# Mutating a helical minibinder against a J domain-containing protein

The site on this J domain-containing protein poses a problem of mixed chemistry. Aromatic and aliphatic side chains lie among acids, bases and amides on a largely helical surface, so a binder has to cover nonpolar patches without stranding the polar groups beside them.

Target sequence: MNNYFELLGIEKKYDIDLSDLDRQYFAMQLKYHPDRTNSNTEKQKNLAISIELNKAYSTLKDDLARAEYLLLLNNIVLDDLKVRQGISKEQLNVVWSELEFVETTEDLTKLEHMLNNKILEKQQLTKSLTTAFQNQNMQDAVDSTIRFKYLKNLINNIQLKIKSCK

Starting binder, 86 residues: MNLRELRREVRKIFRFLRGIIRNGDDIDEDEFEEYEELADKLYEEVLERLDEEDFDDEDEELLNNLRFFLILFFAFFDYFKEERKQ

Folding the sequences together gives this model.
């Protein structure tokens, strides 16, 4: 089976052009739309291809899922156990301090400041992921992806806390 | 249990760990084991619910958030057990 990059006809790398991804996805969905044929056999084949195109697009469009998929292509499955074992003591203390701040802070201005800061950190992390995959530094790619997973959850927690304070 | 109860139970584990980390509370081995077992139980329930076909996006987001908290708690439990061996 072709990998998702090959299926969509885009270069296998982290820093893909999302506009090109969209264009390729929509072109391929038009090509394999079930209504393009009257044959029941071809309709079922096209439906199967369309479903796989959906999976490829959903995965590659999402910056975290794309990183996880690139790790998978390098025979690294980043499951919960890998994440649990991959968090250093230093990172664990950082994560704890951040979670405790969100839990205990009722100051909306401080929470919104933290939210903006973490969004910027996430943006910088995508640059780190690009570099790690370009250099085939899989350890840096794993470390950056674990931090990315944490930041996504932390941002969600901050947003939920802000909603509860309003 | 419902999602509100599930979140409440996860928060109990958070407070227990906070007591140890922030306040320097002594670790009662029986209590430690009890919370570790609770975390295992909640993790299995979160995974089971994520495997269900008919939850909405808000429930999925909450369940994934709880899953991540529990992974962090497991990492803390591992850390404390490693330190106690030394």
């Amino acid at each position: 089976m072709n990998n998702y990059f090959e299926l969509l006809g885009i270069e296998k790398k982290y820093d893909i052009d999302l506009s090109d991804l969209d264009r390729q996805y929509f072109a391929m969905q038009l090509k394999y739309h079930p209504d393009r044929t009257n044959s029941n056999t071809e309709k079922q084949k096209n439906l199967a291809i369309s479903i796989e195109l959906n999976k490829a697009y959903s995965t590659l469009k999402d910056d975290l899922a794309r990183a996880e998929y690139l790790l998978l292509l390098n025979n690294i499955v980043l499951d919960d156990l890998k994440v649990r074992q991959g968090i250093s003591k230093e990172q664990l203390n950082v994560v704890w301090s951040e979670l405790e701040f969100v839990e205990t802070t009722e100051d909306l201005t401080k929470l919104e400041h933290m939210l903006n800061n973490k969004i910027l950190e996430k943006q910088q992390l995508t640059k780190s992921l690009t570099t790690a995959f370009q250099n085939q530094n899989m350890q840096d790619a794993v470390d950056s992806t674990i931090r990315f997973k944490y930041l996504k959850n932390l941002i969600n927690n901050i947003q939920l806390k802000i909603k509860s304070c309003k | 249990m419902n999602l509100r109860e599930l979140r409440r139970e996860v928060r109990k584990i958070f407070r227990f760990l906070r007591g140890i980390i922030r306040n320097g509370d002594d670790i009662d081995e029986d209590e430690f084991e009890e919370y570790e077992e609770l975390a295992d139980k909640l993790y299995e329930e979160v995974l089971e619910r994520l495997d269900e076909e008919d939850f909405d996006d808000e429930d999925e987001e909450l369940l994934n958030n709880l899953r991540f908290f529990l992974i962090l708690f497991f990492a803390f439990f591992d850390y404390f057990k490693e330190e106690r061996k030394q």

All structures here are models, and every effect on binding is a computed estimate that no experiment has tested. Each variant is compared with the reference, the best design so far. Mutated residues belong to the binder, and their contact partners to the target.

## Variant 1: R11K/N65S/F76I

In helix 1, R11 forms a salt bridge with target E103. In helix 3, N65 hydrogen-bonds to N157 and F76 rests against L92 and W96.

The variant comes out level in the prediction. K11 and S65 only graze the target, while I76 keeps both nonpolar partners. Binder E58 gains a salt bridge with target K163, which may offset the lost polar contacts.

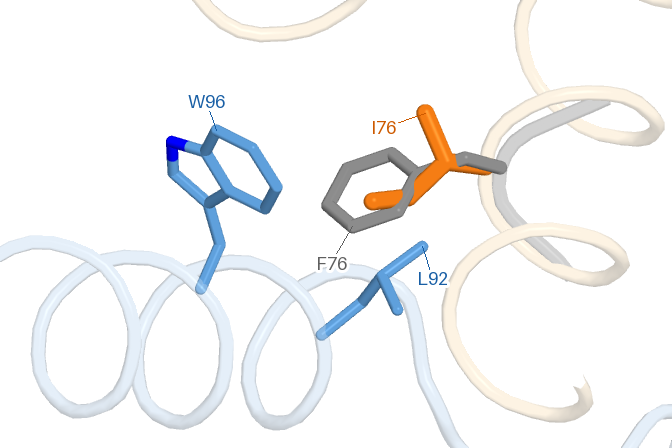
F76I beside target L92 and W96, with the old side chain gray, the new one orange and target residues blue. Each close-up shows one of several predicted models, with close polar atoms joined by dashes; some don't hold up in repeat predictions, and the text doesn't count them.

## Variant 2: F74Q/D78S/E83L

On helix 3, F74 lies against target R84, D78 pairs with its charge, and binder E83 brushes K89.

This combination falls behind in the prediction. Q74 still touches R84 and adds a hydrogen bond, but S78 and L83 make no lasting contact. A neutral amide may be a poor substitute for the lost salt bridge.

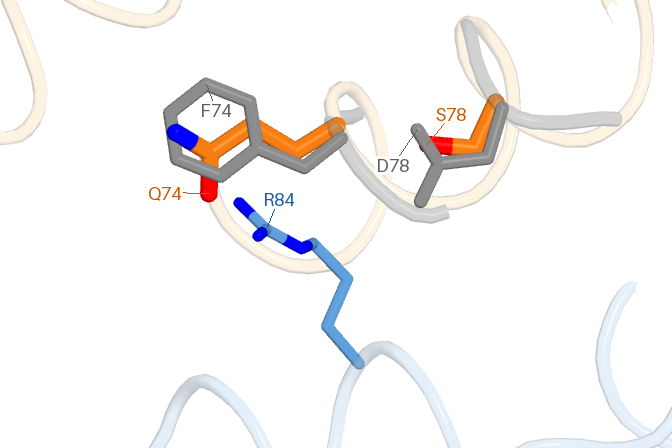
F74Q and D78S with target R84.

## Variant 3: F14R/N65T/I71R

F14, in helix 1, covers target W96 and E103. N65 bonds to N157, and I71, in helix 3, sits against D80, V83 and R84.

The prediction puts this variant far behind. R14 retains W96 and pairs with E103, while T65 keeps little contact. R71 pairs with D80 but leaves V83 and R84, and binder R67 loses its own bridge to D80. The new charges probably disrupt more than they add.

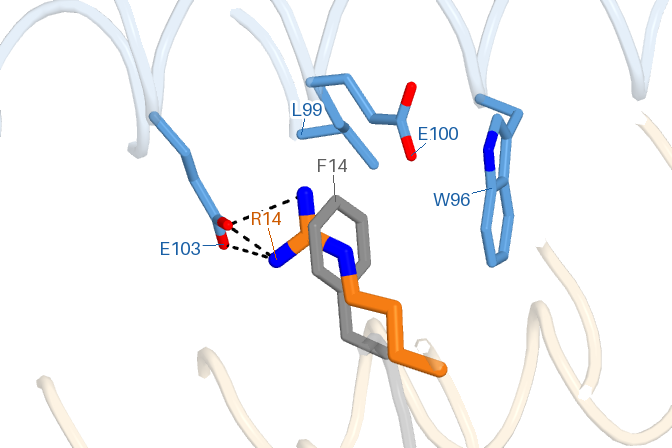
F14R with target W96, L99, E100 and E103.

## Variant 4: E61T/F68L/I71N

Along helix 3, E61 touches target N156, F68 lies across K149, Y150 and N153, and I71 meets D80, V83 and R84.

The predicted result is a tie. T61 only skims N156, but L68 keeps all the ring's partners. N71 gives up V83 and hydrogen-bonds to R84 and the D80 backbone, suggesting that a compact polar residue can fit here.

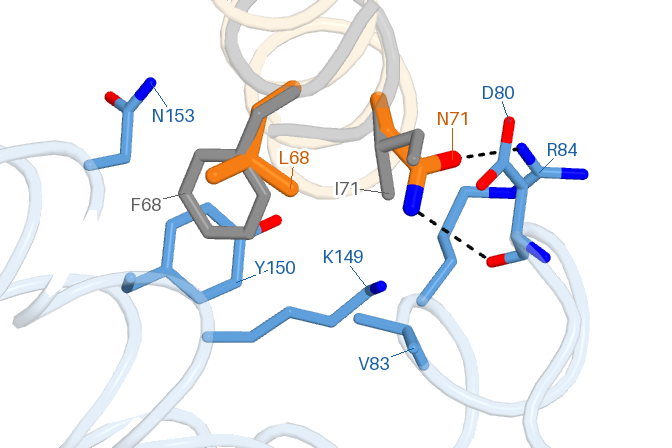
I71N and F68L with target D80, V83, R84, K149, Y150 and N153.

## Variant 5: L17R/L47F/E61A

L17, in helix 1, contacts target W96. L47, in helix 2, just reaches D80, and E61 touches N156.

Little changes in the prediction. R17 stays against W96 and adds a salt bridge to E100, while F47 and A61 have no steady partner. Binder R18 and I21 lose W96 as L72 and F73 reach it, so the changes may cancel.

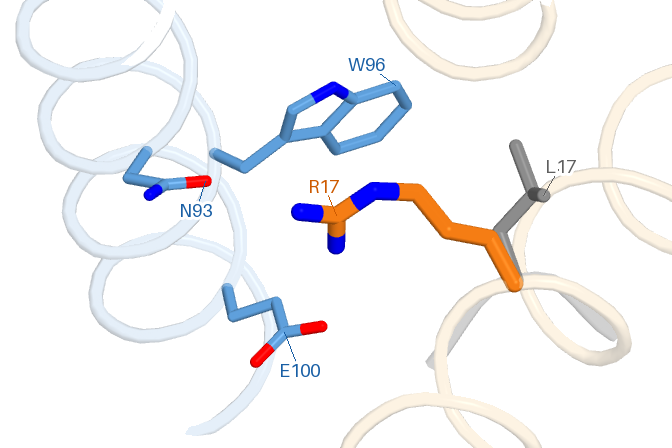
L17R with target N93, W96 and E100.

## Variant 6: R22Y/E61Q/A75V

R22, in helix 1, pairs with target E100. In helix 3, E61 meets N156 and A75 meets L92.

The variant draws level in the prediction. Y22 lies against E100 and hydrogen-bonds to the backbone of W96 and S97. Q61 bonds to N156, and V75 extends to R84 and I87. These gains may only balance the lost salt bridge and binder F76's departure from W96.

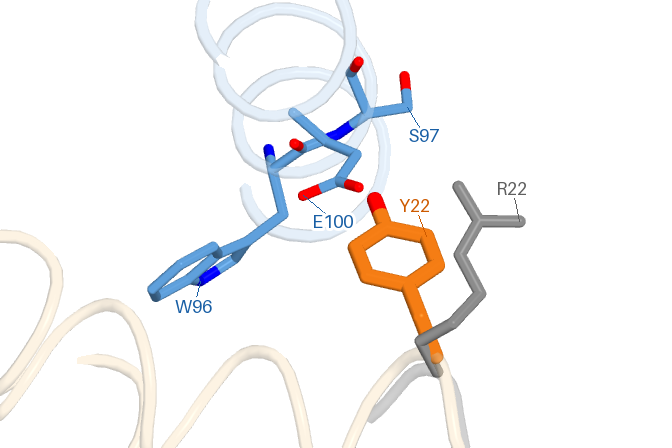
R22Y with target W96, S97 and E100.

## Variant 7: E61K/F74Y/F76H

E61 touches target N156, F74 leans on R84, and F76 covers L92 and W96.

The prediction places this variant alongside the reference. Y74 and H76 keep their predecessors' partners, probably because each remains a flat ring. K61 hardly reaches N156, and the range of residues tolerated at 61 suggests it contributes little.

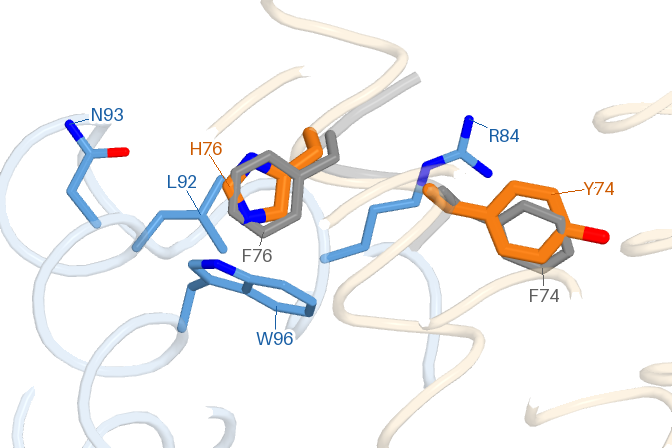
F76H and F74Y with target R84, L92, N93 and W96.

## Variant 8: F68D/D78K/Y79E

F68 spans target K149, Y150 and N153. Farther along helix 3, D78 pairs with R84, and Y79 lies against K89 and hydrogen-bonds to it.

The variant comes out behind in the prediction. D68 gains a salt bridge to K149 and a backbone hydrogen bond with Y150, but E79 loses the bond to K89, and K78 has no steady partner. As in variant 2, removing the acid opposite R84 is a plausible cost, though it is never tested alone.

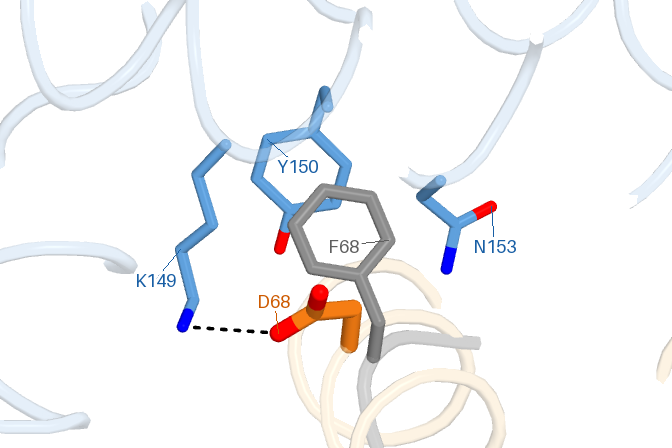
F68D with target K149, Y150 and N153.

## Variant 9: R22Q/R67Y/F68I

R22 and helix 3's R67 form salt bridges with target E100 and D80, respectively. F68 covers K149, Y150 and N153.

In the prediction, this set trails the reference. Q22 scarcely meets E100, Y67 offers D80 a neutral hydrogen bond, and I68 loses K149. Giving up charge pairing at both acids is a likely cause.

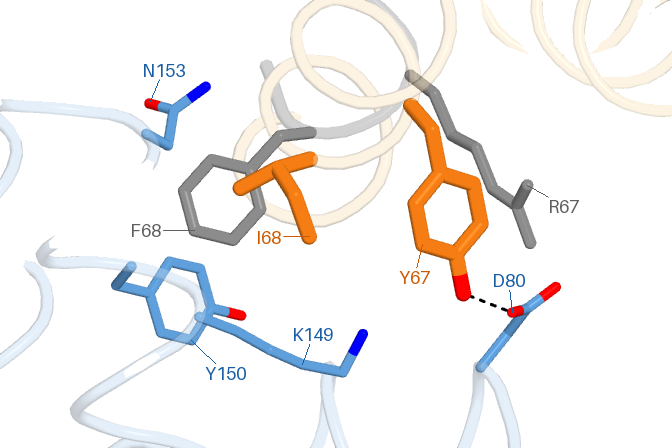
F68I and R67Y with target D80, K149, Y150 and N153.

## Variant 10: R18M/I20A/I71V

In helix 1, R18 lies against target W96 and pairs with E100, while I20 has no steady partner. I71 contacts D80, V83 and R84.

The predicted standing is about the same. M18 touches only E100, A20 stays off the interface, and V71 keeps all of isoleucine's partners. The salt bridge at 18 appears dispensable, perhaps because binder R22 also serves E100.

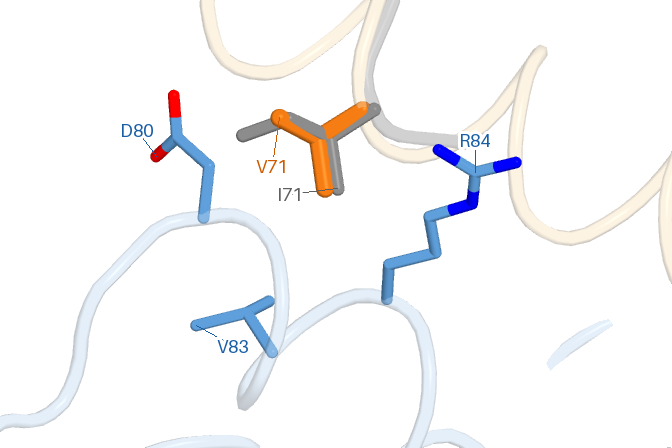
I71V with target D80, V83 and R84.

## Variant 11: F69S/I71V/F73A

In helix 3, F69 contacts target L99 and N157, I71 meets D80, V83 and R84, and F73 grazes W96.

This variant comes out ahead in the prediction and becomes the reference, carrying all three mutations forward. S69 hydrogen-bonds to N153, V71 keeps its partners, and A73 leaves the interface. Binder N65 also gains a backbone hydrogen bond with N153. Removing bulky rings may let the helix settle against this polar patch. I71V was part of an earlier tie, which points toward the other mutations without separating them.

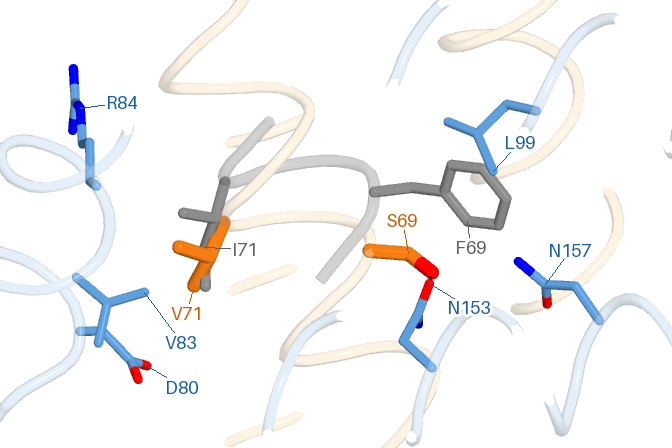
I71V and F69S with target D80, V83, R84, L99, N153 and N157.

## Variant 12: R18F/F68Q/L72G

In the new reference, R18 pairs with target E100 and touches E103. F68 contacts V83, K149, Y150 and N153, and L72, also in helix 3, meets V95 and Y150.

The prediction moves this variant ahead, and it becomes the reference with all three mutations retained. F18 spreads across W96, L99, E100 and E103. Q68 keeps K149 and N153, and G72 makes a backbone hydrogen bond with W96. Glycine usually destabilizes helices, but here it may make room for the tryptophan while F18 covers it. No single mutation can be credited.

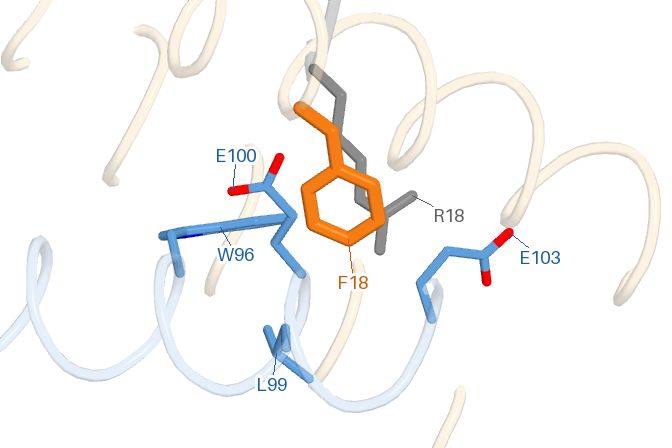
R18F with target W96, L99, E100 and E103.

## Variant 13: F14A/F55L/F76Y

F14 now covers target W96 and L99, and F76 contacts W96. F55, in a loop, has no steady partner.

The two designs finish about even in the prediction. A14 keeps W96 but loses L99, and L55 remains off the interface. Y76 touches L92 and W96 and hydrogen-bonds to N93, possibly compensating for the smaller residue at 14.

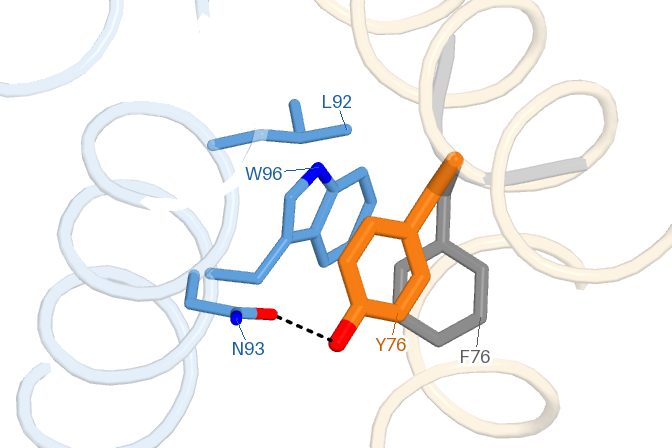
F76Y with target L92, N93 and W96.

## Variant 14: R11Y/L17V/F74P

R11 pairs with target E103, L17 touches W96, and F74 rests against R84.

This variant lands far behind in the prediction. Y11 lies against E103 and T104, and V17 and P74 keep their partners, but binder F18 loses W96, L99 and E103. Proline lacks the backbone NH a helix needs, so it may distort helix 3, although the helix 1 mutations could also displace F18.

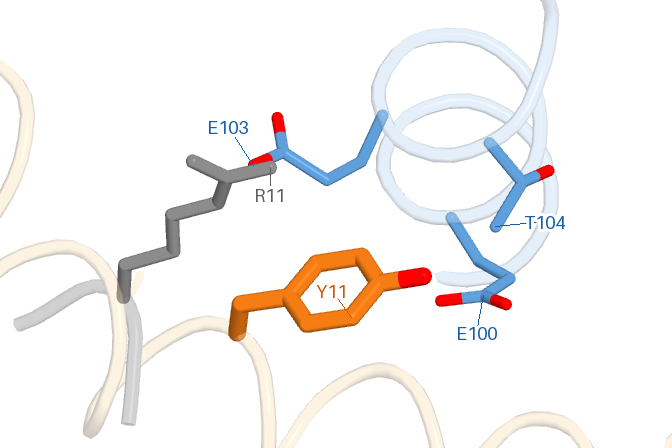
R11Y with target E100, E103 and T104.

## Variant 15: I21L/R22K/E58A

I21, in helix 1, touches target W96, and R22 pairs with E100. E58, in helix 3, has no steady partner.

The prediction is essentially unchanged. L21 keeps W96, K22 keeps the salt bridge, and A58 stays out of contact. Preserving the chemistry at both contacts probably explains the tie.

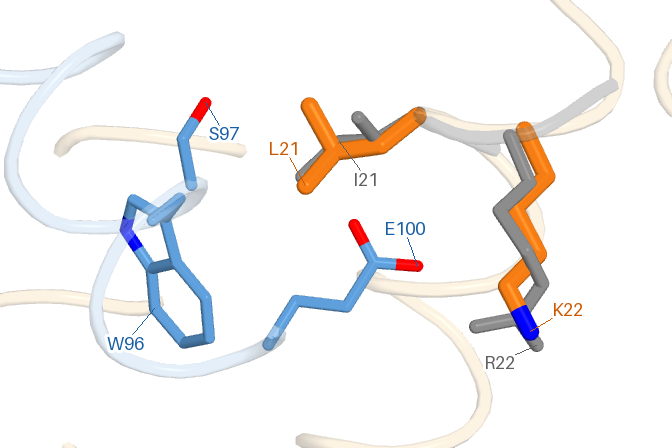
I21L and R22K with target W96, S97 and E100.

## The final design

Variant 12 is the best design overall, carrying R18F/F68Q/F69S/I71V/L72G/F73A. It comes out ahead of the starting binder in the prediction, and its interface is modeled with confidence.

Final sequence: MNLRELRREVRKIFRFLFGIIRNGDDIDEDEFEEYEELADKLYEEVLERLDEEDFDDEDEELLNNLRQSLVGAFAFFDYFKEERKQ

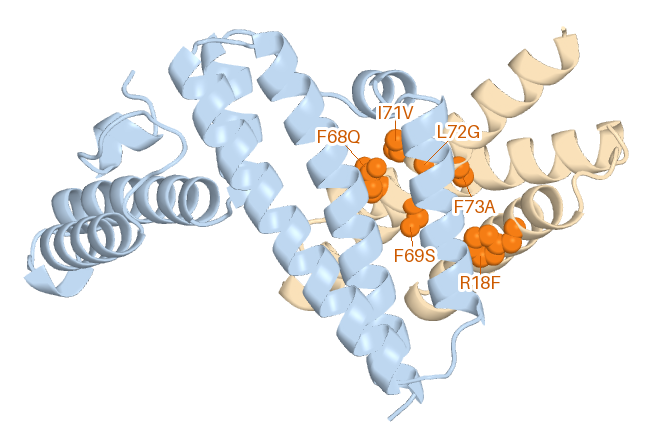
The final complex, with the target pale blue, the binder pale orange and side chains that differ from the start shown as orange spheres.

## What this target wants

The predictions favor a nonpolar enclosure for target W96, built from binder F14, L17, F18, I21 and F76, with G72 offering its backbone. Positions 14, 21 and 76 tolerate some substitution. Facing target N153, they favor compact polar residues, N65, Q68 and S69, along with less bulk at 72 and 73. These preferences come from grouped mutations, so individual contributions remain uncertain.

Complementary charges surround this core: binder R11 and R15 meet target E103, R22 meets E100, R67 meets D80, and D78 meets R84. Both variants that remove the acid at 78 fall behind in the prediction. Position 71 suits a modestly sized side chain such as valine, and rings at 74 and 79 lie against target R84 and K89.

The predictions argue against proline within helix 3, arginines at 14 and 71 together, and dropping the positive charges at 22 and 67 at once. A new salt bridge is no guarantee of better predicted binding, and both advances come with a net reduction in side-chain bulk.